The target is the hypervirulence associated protein TUDOR domain-containing protein from Actinomycetota.

Target sequence: MGEVDPLGTRRDGLDAFLDQKVEEGYVIETRTDTHAIISRRPKRLKRFTSGADPGRYVVEVDEDGVATMRPAEPRRK

Starting binder, a 70-residue minibinder: QRAASMMKMTKAQALDFMETIGPVYMRNINRVLNNGEGLSEAQKMRAVRMLMEEFRDIERSVRAQVRDDQ

Every structure and outcome described here is computed by a structure prediction model, and none has been checked by experiment.

The first step combines two mutations in helix 1 of the binder, F17M and V24A. In the starting design, Phe17 packs against the target's Thr30, Arg31, Thr32, His35, Ala36 and Ile37, while Val24 packs against Val58 and Arg70. Against the target, the F17M/V24A variant is predicted to perform far worse than the current lead, which stays unchanged. The model no longer settles on a reliable placement, so no new contacts can be read. Both replacements give up something, an aromatic ring at 17 and bulk at 24, and the two losses cannot be separated.

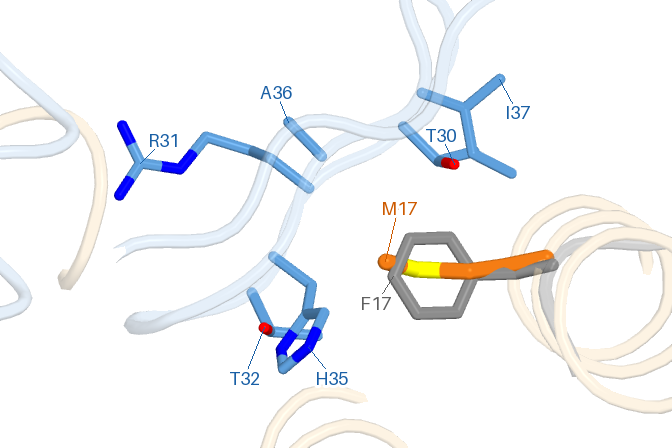
F17M beside target residues Thr30, Arg31, Thr32, His35, Ala36 and Ile37, with the old side chain in gray, the new one in orange and the target in blue. Here and below, any dashes link polar atoms that lie close in one sampled model; a bond that most other predictions lack is treated as absent in the text.

The next step pairs F17H with E54D. Phe17 has the broad contact just described; Glu54, in helix 2, has no steady target contact. If the binder is edited by F17H and E54D, it is predicted to bind the target far less strongly, and the current lead stands. The placement is again unreliable. Histidine keeps an aromatic ring but is smaller and more polar than phenylalanine, which may suit this largely packed position poorly.

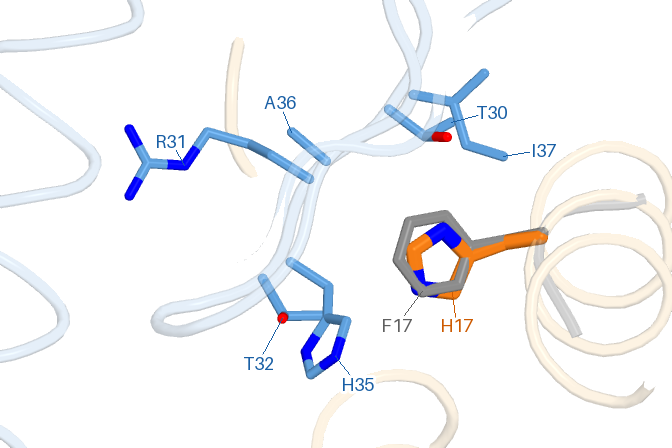
F17H, laid onto the earlier design's pose, near target residues Thr30, Arg31, Thr32, His35, Ala36 and Ile37.

D16P and I58M come next. Asp16, in helix 1, forms salt bridges with the target's Arg56 and Arg75, although the like-charged Glu29 is close by. Ile58, in helix 2, packs on His35. In the presence of D16P and I58M, predicted binding to the target appears greatly diminished, and neither mutation is kept. No dependable pose emerges. Proline removes the negative charge and tends to disrupt a helix, a likely but unproven cause given the accompanying change at 58.

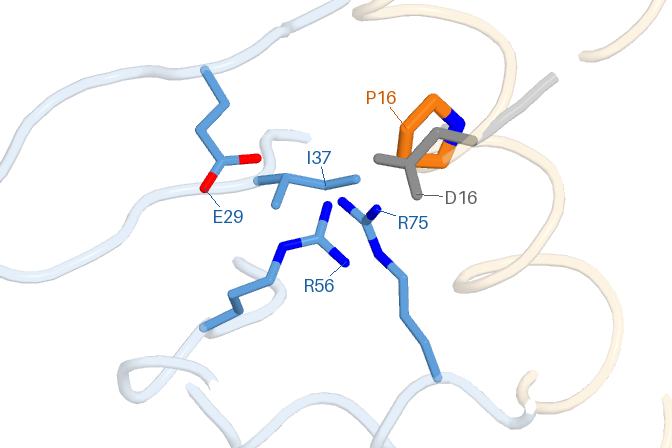
D16P, laid onto the earlier design's pose, near target residues Glu29, Ile37, Arg56 and Arg75.

The following step joins M9R to D16S. Met9, in the loop before helix 1, packs on the target's Thr30; Asp16 holds its two arginine salt bridges. Basically, M9R with D16S pushes predicted binding sharply downward, and the current lead is retained. The model finds no trustworthy arrangement. Serine has no charge to offer Arg56 and Arg75, which probably matters, though M9R may share the blame.

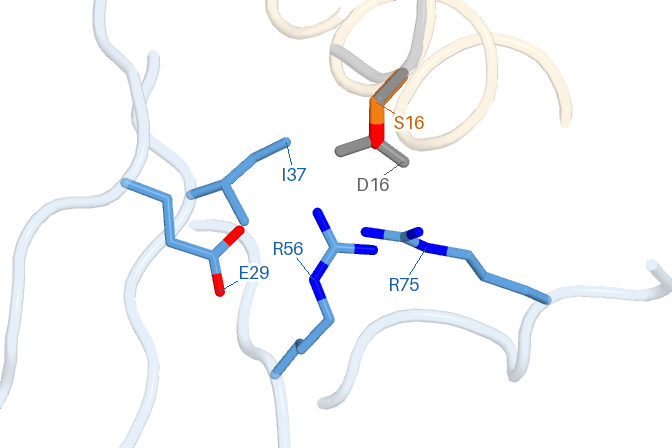
D16S, laid onto the earlier design's pose, near target residues Glu29, Ile37, Arg56 and Arg75.

V24E and Y25N then change two neighbors in helix 1. Val24 packs on Val58 and Arg70 of the target, and Tyr25 hydrogen-bonds to His35. Against the target, the V24E/Y25N variant is predicted to perform far worse than the current lead, so both mutations are dropped. Its pose is too uncertain to interpret. A charged glutamate is a doubtful partner for Val58, even with Arg70 nearby, but the loss of Tyr25 could contribute equally.

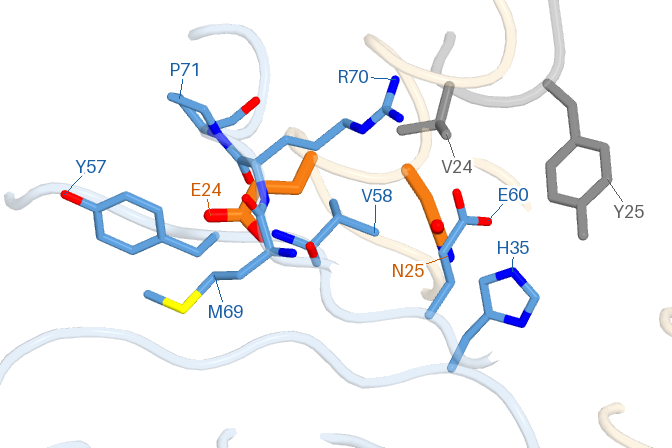
V24E and Y25N, laid onto the earlier design's pose, near target residues His35, Tyr57, Val58, Glu60, Met69, Arg70 and Pro71.

Q13W is tested alone. Gln13, in helix 1, packs on the target's Thr30. If the binder is edited by Q13W, it is predicted to bind the target far less strongly, and Gln13 remains in the current lead. No firm placement is found. Tryptophan is much larger than glutamine, and the space beside Thr30 may not accommodate it.

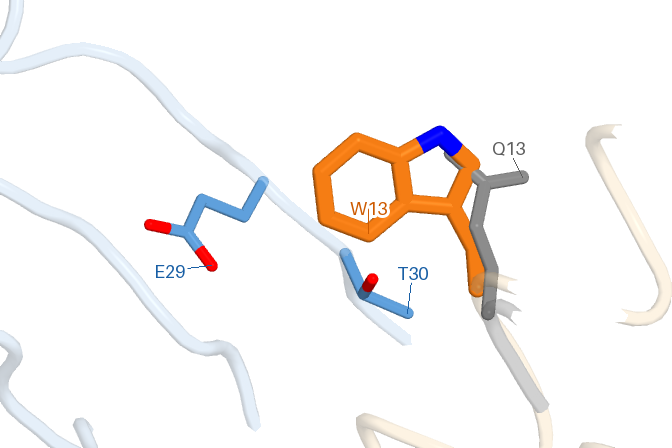
Q13W near target residues Glu29 and Thr30.

D16G and F17N alter adjacent helix 1 positions. Asp16 pairs with Arg56 and Arg75, and Phe17 packs across the target from Thr30 to Ile37. In the presence of D16G and F17N, predicted binding to the target appears greatly diminished; the current lead is unaltered. The model gives no reliable pose. Glycine lacks the charge and asparagine lacks the hydrophobic ring, so either loss, or both, could be responsible.

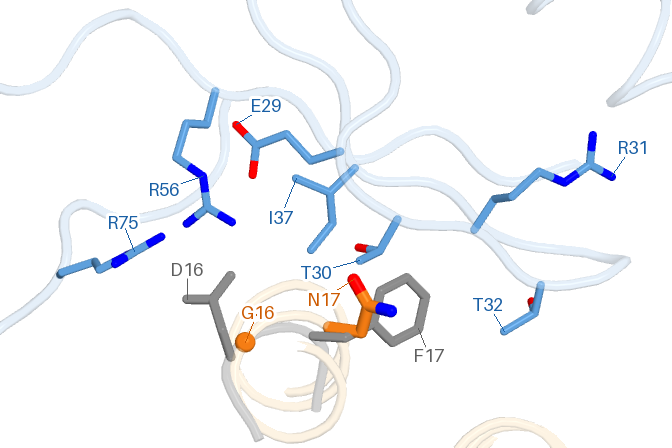
D16G and F17N, laid onto the earlier design's pose, near target residues Glu29, Thr30, Arg31, Thr32, Ile37, Arg56 and Arg75.

D16E is then combined with V24A. Asp16 makes the same salt bridges, and Val24 packs on Val58 and Arg70. Basically, D16E with V24A pushes predicted binding sharply downward, and neither is carried forward. Once more the placement is unreliable. Glutamate preserves the negative charge but is longer, so charge alone may not be enough at 16; the loss of bulk at 24 is an equally plausible reason.

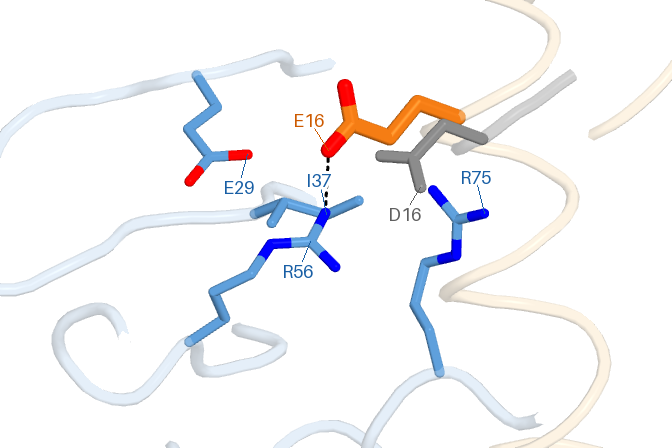
D16E near target residues Glu29, Ile37, Arg56 and Arg75.

Y25F and D57R are introduced together. Tyr25 hydrogen-bonds to the target's His35, while Asp57, in helix 2, has no steady contact. Against the target, the Y25F/D57R variant is predicted to perform better than the current lead, and both mutations are carried forward. Phe25 now packs on His35 in place of the hydrogen bond, and Arg57 lies near the like-charged Arg10. Aromatic packing may compensate for the lost hydroxyl, but the contacts do not show which mutation brings the gain.

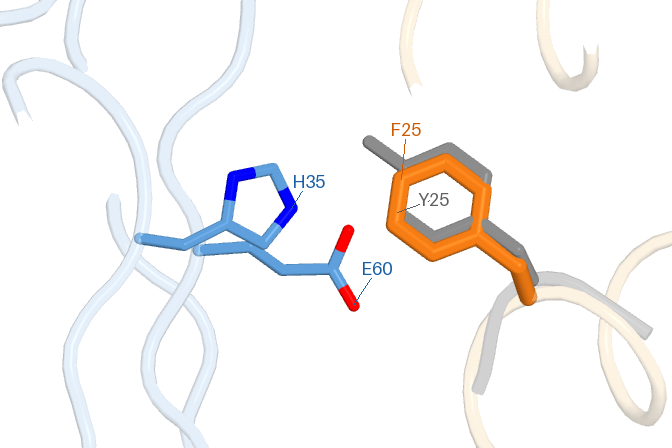
Y25F near target residues His35 and Glu60.

S5N and S61Q follow. Ser5, in the N-terminal loop, only grazes the target's Arg31, and Ser61, in helix 2, makes similarly slight contact with Thr32. If the binder is edited by S5N and S61Q, it is predicted to bind the target more strongly, and both join the current lead. Asn5 has no steady contact, whereas Gln61 packs on Thr32 and Asp33 and hydrogen-bonds to Asp33. The longer, polar glutamine is the likelier contributor, though the two are not tested apart.

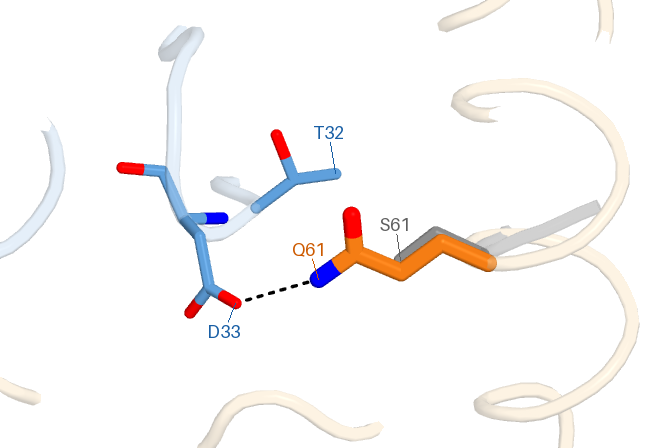
S61Q near target residues Thr32 and Asp33.

F17L and I58Y form the next pair. Phe17 still packs on Thr30, Arg31, Thr32, His35 and Ile37, and Ile58 packs on His35. In the presence of F17L and I58Y, predicted binding to the target appears greatly diminished, and the current lead keeps Phe17 and Ile58. No confident arrangement results. Leucine is hydrophobic but has no aromatic ring, a possible weakness at 17, while tyrosine's added size may be unwelcome at 58.

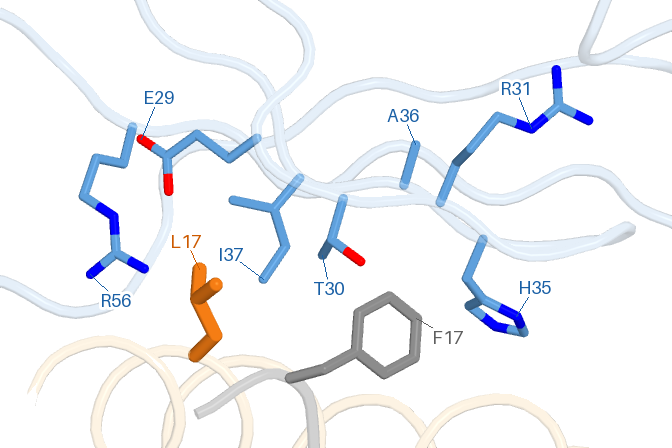
F17L near target residues Glu29, Thr30, Arg31, His35, Ala36, Ile37 and Arg56.

N5S, which restores the starting residue, is combined with N30D in helix 1. Neither Asn5 nor Asn30 has a steady target contact. Basically, N5S with N30D pushes predicted binding downward, and the current lead is kept. The binder adopts a different pose in which Ser5 remains without steady contact and Asp30 just reaches Ala72. These contacts do not explain the decline.

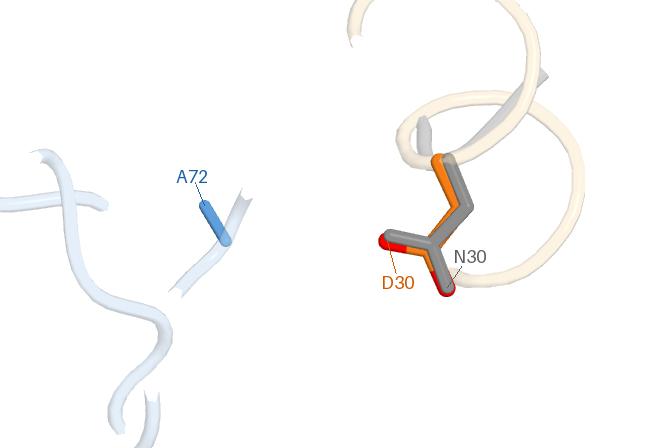
N30D near target residue Ala72, with the old binder laid onto the new pose.

F17Y and Q61R are tried next. Phe17 has its broad packing contact, and Gln61 packs on Thr32 and Asp33 and hydrogen-bonds to Asp33. Against the target, the F17Y/Q61R variant is predicted to perform far worse than the current lead, which remains in place. Its pose cannot be trusted. Tyrosine adds a polar hydroxyl to the ring at 17, which may be poorly tolerated; an arginine near Asp33 would seem favorable by charge, yet it does not rescue the pair.

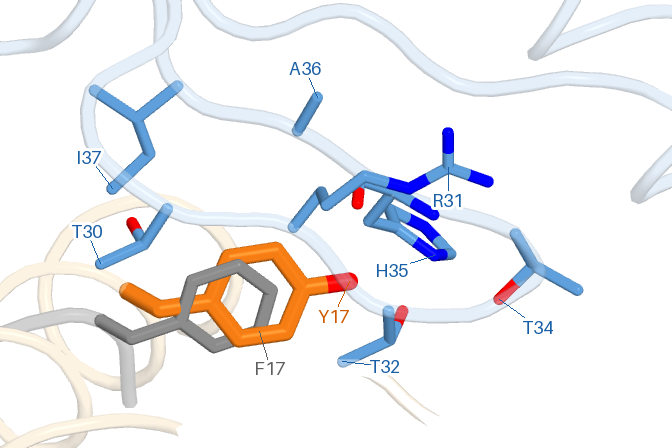
F17Y, laid onto the earlier design's pose, near target residues Thr30, Arg31, Thr32, Thr34, His35, Ala36 and Ile37.

M7R and V62Y change the N-terminal loop and helix 2. Met7 packs on the target's Thr32, which Val62 touches only lightly. If the binder is edited by M7R and V62Y, it is predicted to bind the target far less strongly, and neither mutation is adopted. Arg7 has no steady contact, and although Tyr62 packs on Thr30, Gln13 loses its packing there and Phe17 loses Arg31. The new tyrosine contact may come at the expense of existing ones.

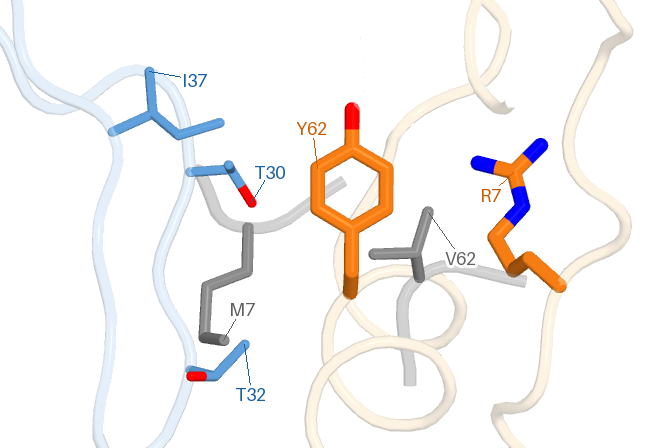
M7R and V62Y near target residues Thr30, Thr32 and Ile37, with the old binder laid onto the new pose.

N28K is a single mutation in helix 1. Asn28 makes only marginal contact with the target's Glu60 and Arg70. In the presence of N28K, predicted binding to the target appears enhanced, and Lys28 enters the current lead. It forms a salt bridge with Glu60. The gain is consistent with pairing opposite charges where asparagine offers none.

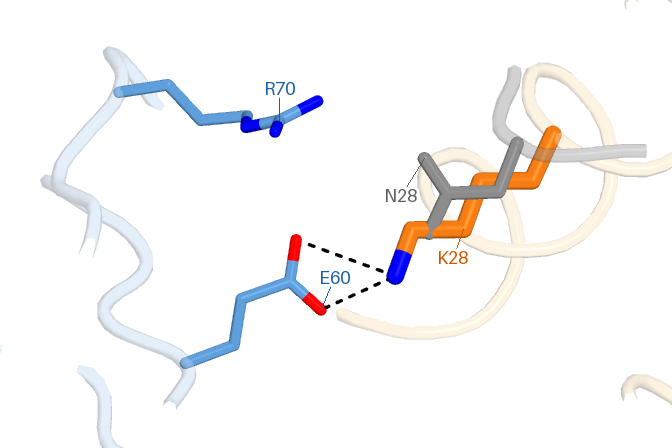
N28K near target residues Glu60 and Arg70.

F17V and T20L occupy the same helix. Phe17 packs on Thr30, Arg31, Thr32, His35, Ala36 and Ile37, and Thr20 packs on Ile37. Basically, F17V with T20L pushes predicted binding downward, and the current lead holds. Val17 reaches only Thr30 and Ile37, while Leu20 packs on Ile37, Arg56 and Ala72. The pose shifts, and Gln13 loses Thr30, Asp16 its salt bridge with Arg75, and Ile21 its packing on Val58. Valine is probably too small to replace phenylalanine, and the larger Leu20 does not make up the difference.

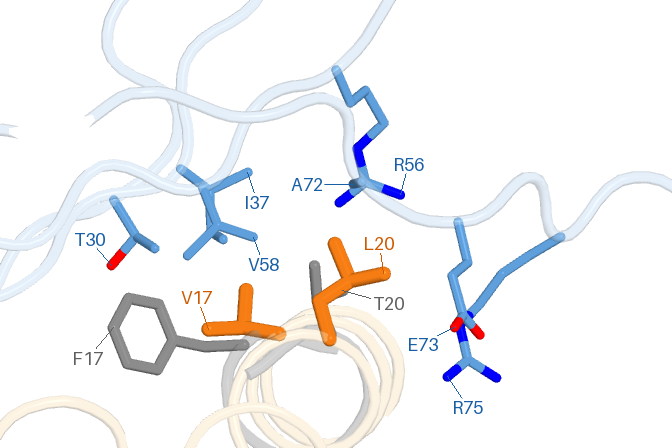
F17V and T20L near target residues Thr30, Ile37, Arg56, Val58, Ala72, Glu73 and Arg75.

R27Y is made alone in helix 1. In the current lead, Arg27 touches the target's Glu73 only weakly. Against the target, the R27Y variant is predicted to perform on par with the current lead, and Arg27 is retained. Tyr27 has no steady contact, but Met7 now packs on Arg31 and Val24 on Arg70. With so little contact to lose at 27, a neutral result is unsurprising.

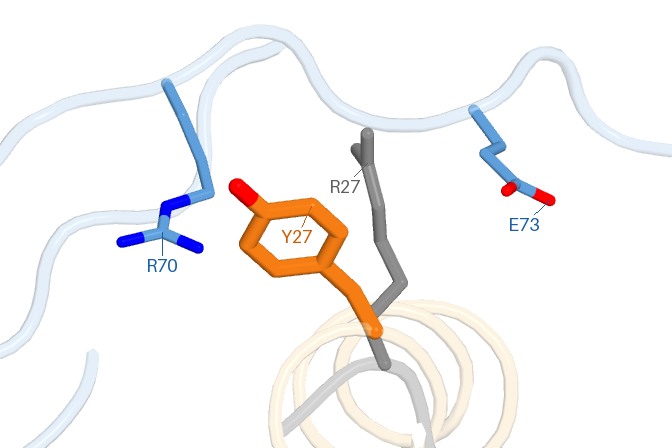
R27Y near target residues Arg70 and Glu73.

D16Y is also tested alone. Asp16 forms salt bridges with the target's Arg56 and Arg75, with Glu29 nearby. If the binder is edited by D16Y, it is predicted to bind the target less strongly, and Asp16 stays. Tyr16 packs on Ile37 and Arg56, and Met6 gains Arg31, but Phe17 loses Arg31, Pro23 loses Glu73 and Val24 loses Val58. Tyrosine's packing apparently does not replace the charge pairing.

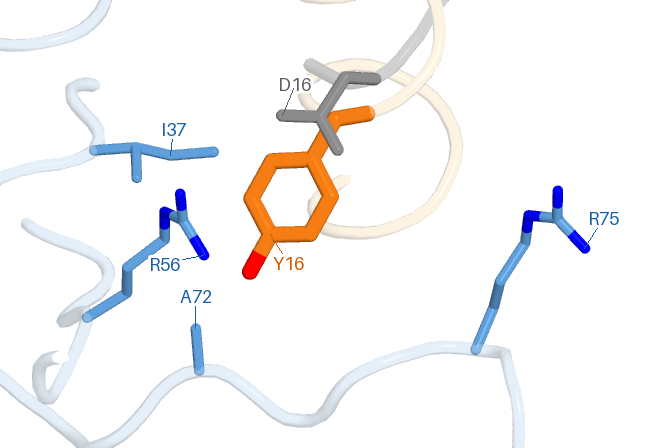
D16Y near target residues Ile37, Arg56, Ala72 and Arg75.

The best design overall is therefore the one reached with N28K. It carries S5N, Y25F, N28K, D57R and S61Q, and is predicted to bind far better than the starting binder.

Final binder: QRAANMMKMTKAQALDFMETIGPVFMRKINRVLNNGEGLSEAQKMRAVRMLMEEFRRIERQVRAQVRDDQ

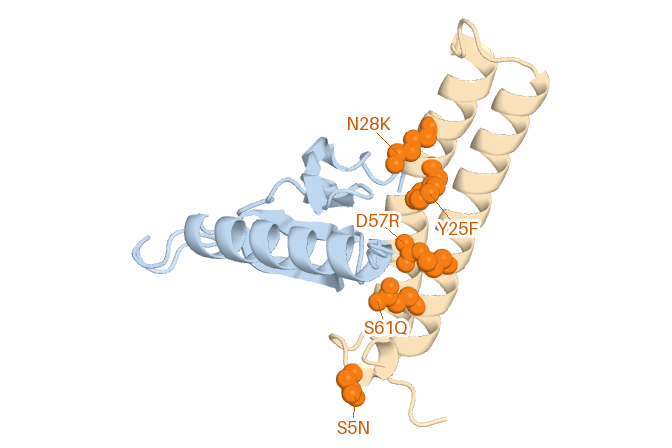
The whole final complex, with the target in pale blue, the binder in pale orange and the side chains that differ from the start as orange spheres.

Taken together, the predictions favor a binder whose first helix supplies most of the interface. Position 17 wants phenylalanine, packed between Thr30 and Ile37: methionine, histidine, asparagine, leucine, tyrosine and valine all accompany losses, though always alongside another mutation. Position 16 favors aspartate facing Arg56 and Arg75. Tyrosine alone is worse there, and proline, serine, glycine and glutamate fail in combinations. Gln13 is best left in place, since tryptophan alone is strongly unfavorable.

Farther along the helix, valine at 24 suits Val58, with alanine and glutamate both appearing in failed pairs. Phenylalanine at 25 can pack on His35, and lysine at 28 can pair with Glu60, the clearest single gain. Position 27 tolerates change. In helix 2, isoleucine at 58 packs on His35, and glutamine at 61 engages Thr32 and Asp33. Arginine at 57 hydrogen-bonds to Thr34 in the final model but also sits near Arg10, so its value remains uncertain.

The predictions advise against shrinking or adding polarity at 17, giving up the negative charge at 16, or crowding Thr30 from position 13. They also suggest that a new contact is worth little if it displaces those already made by helix 1.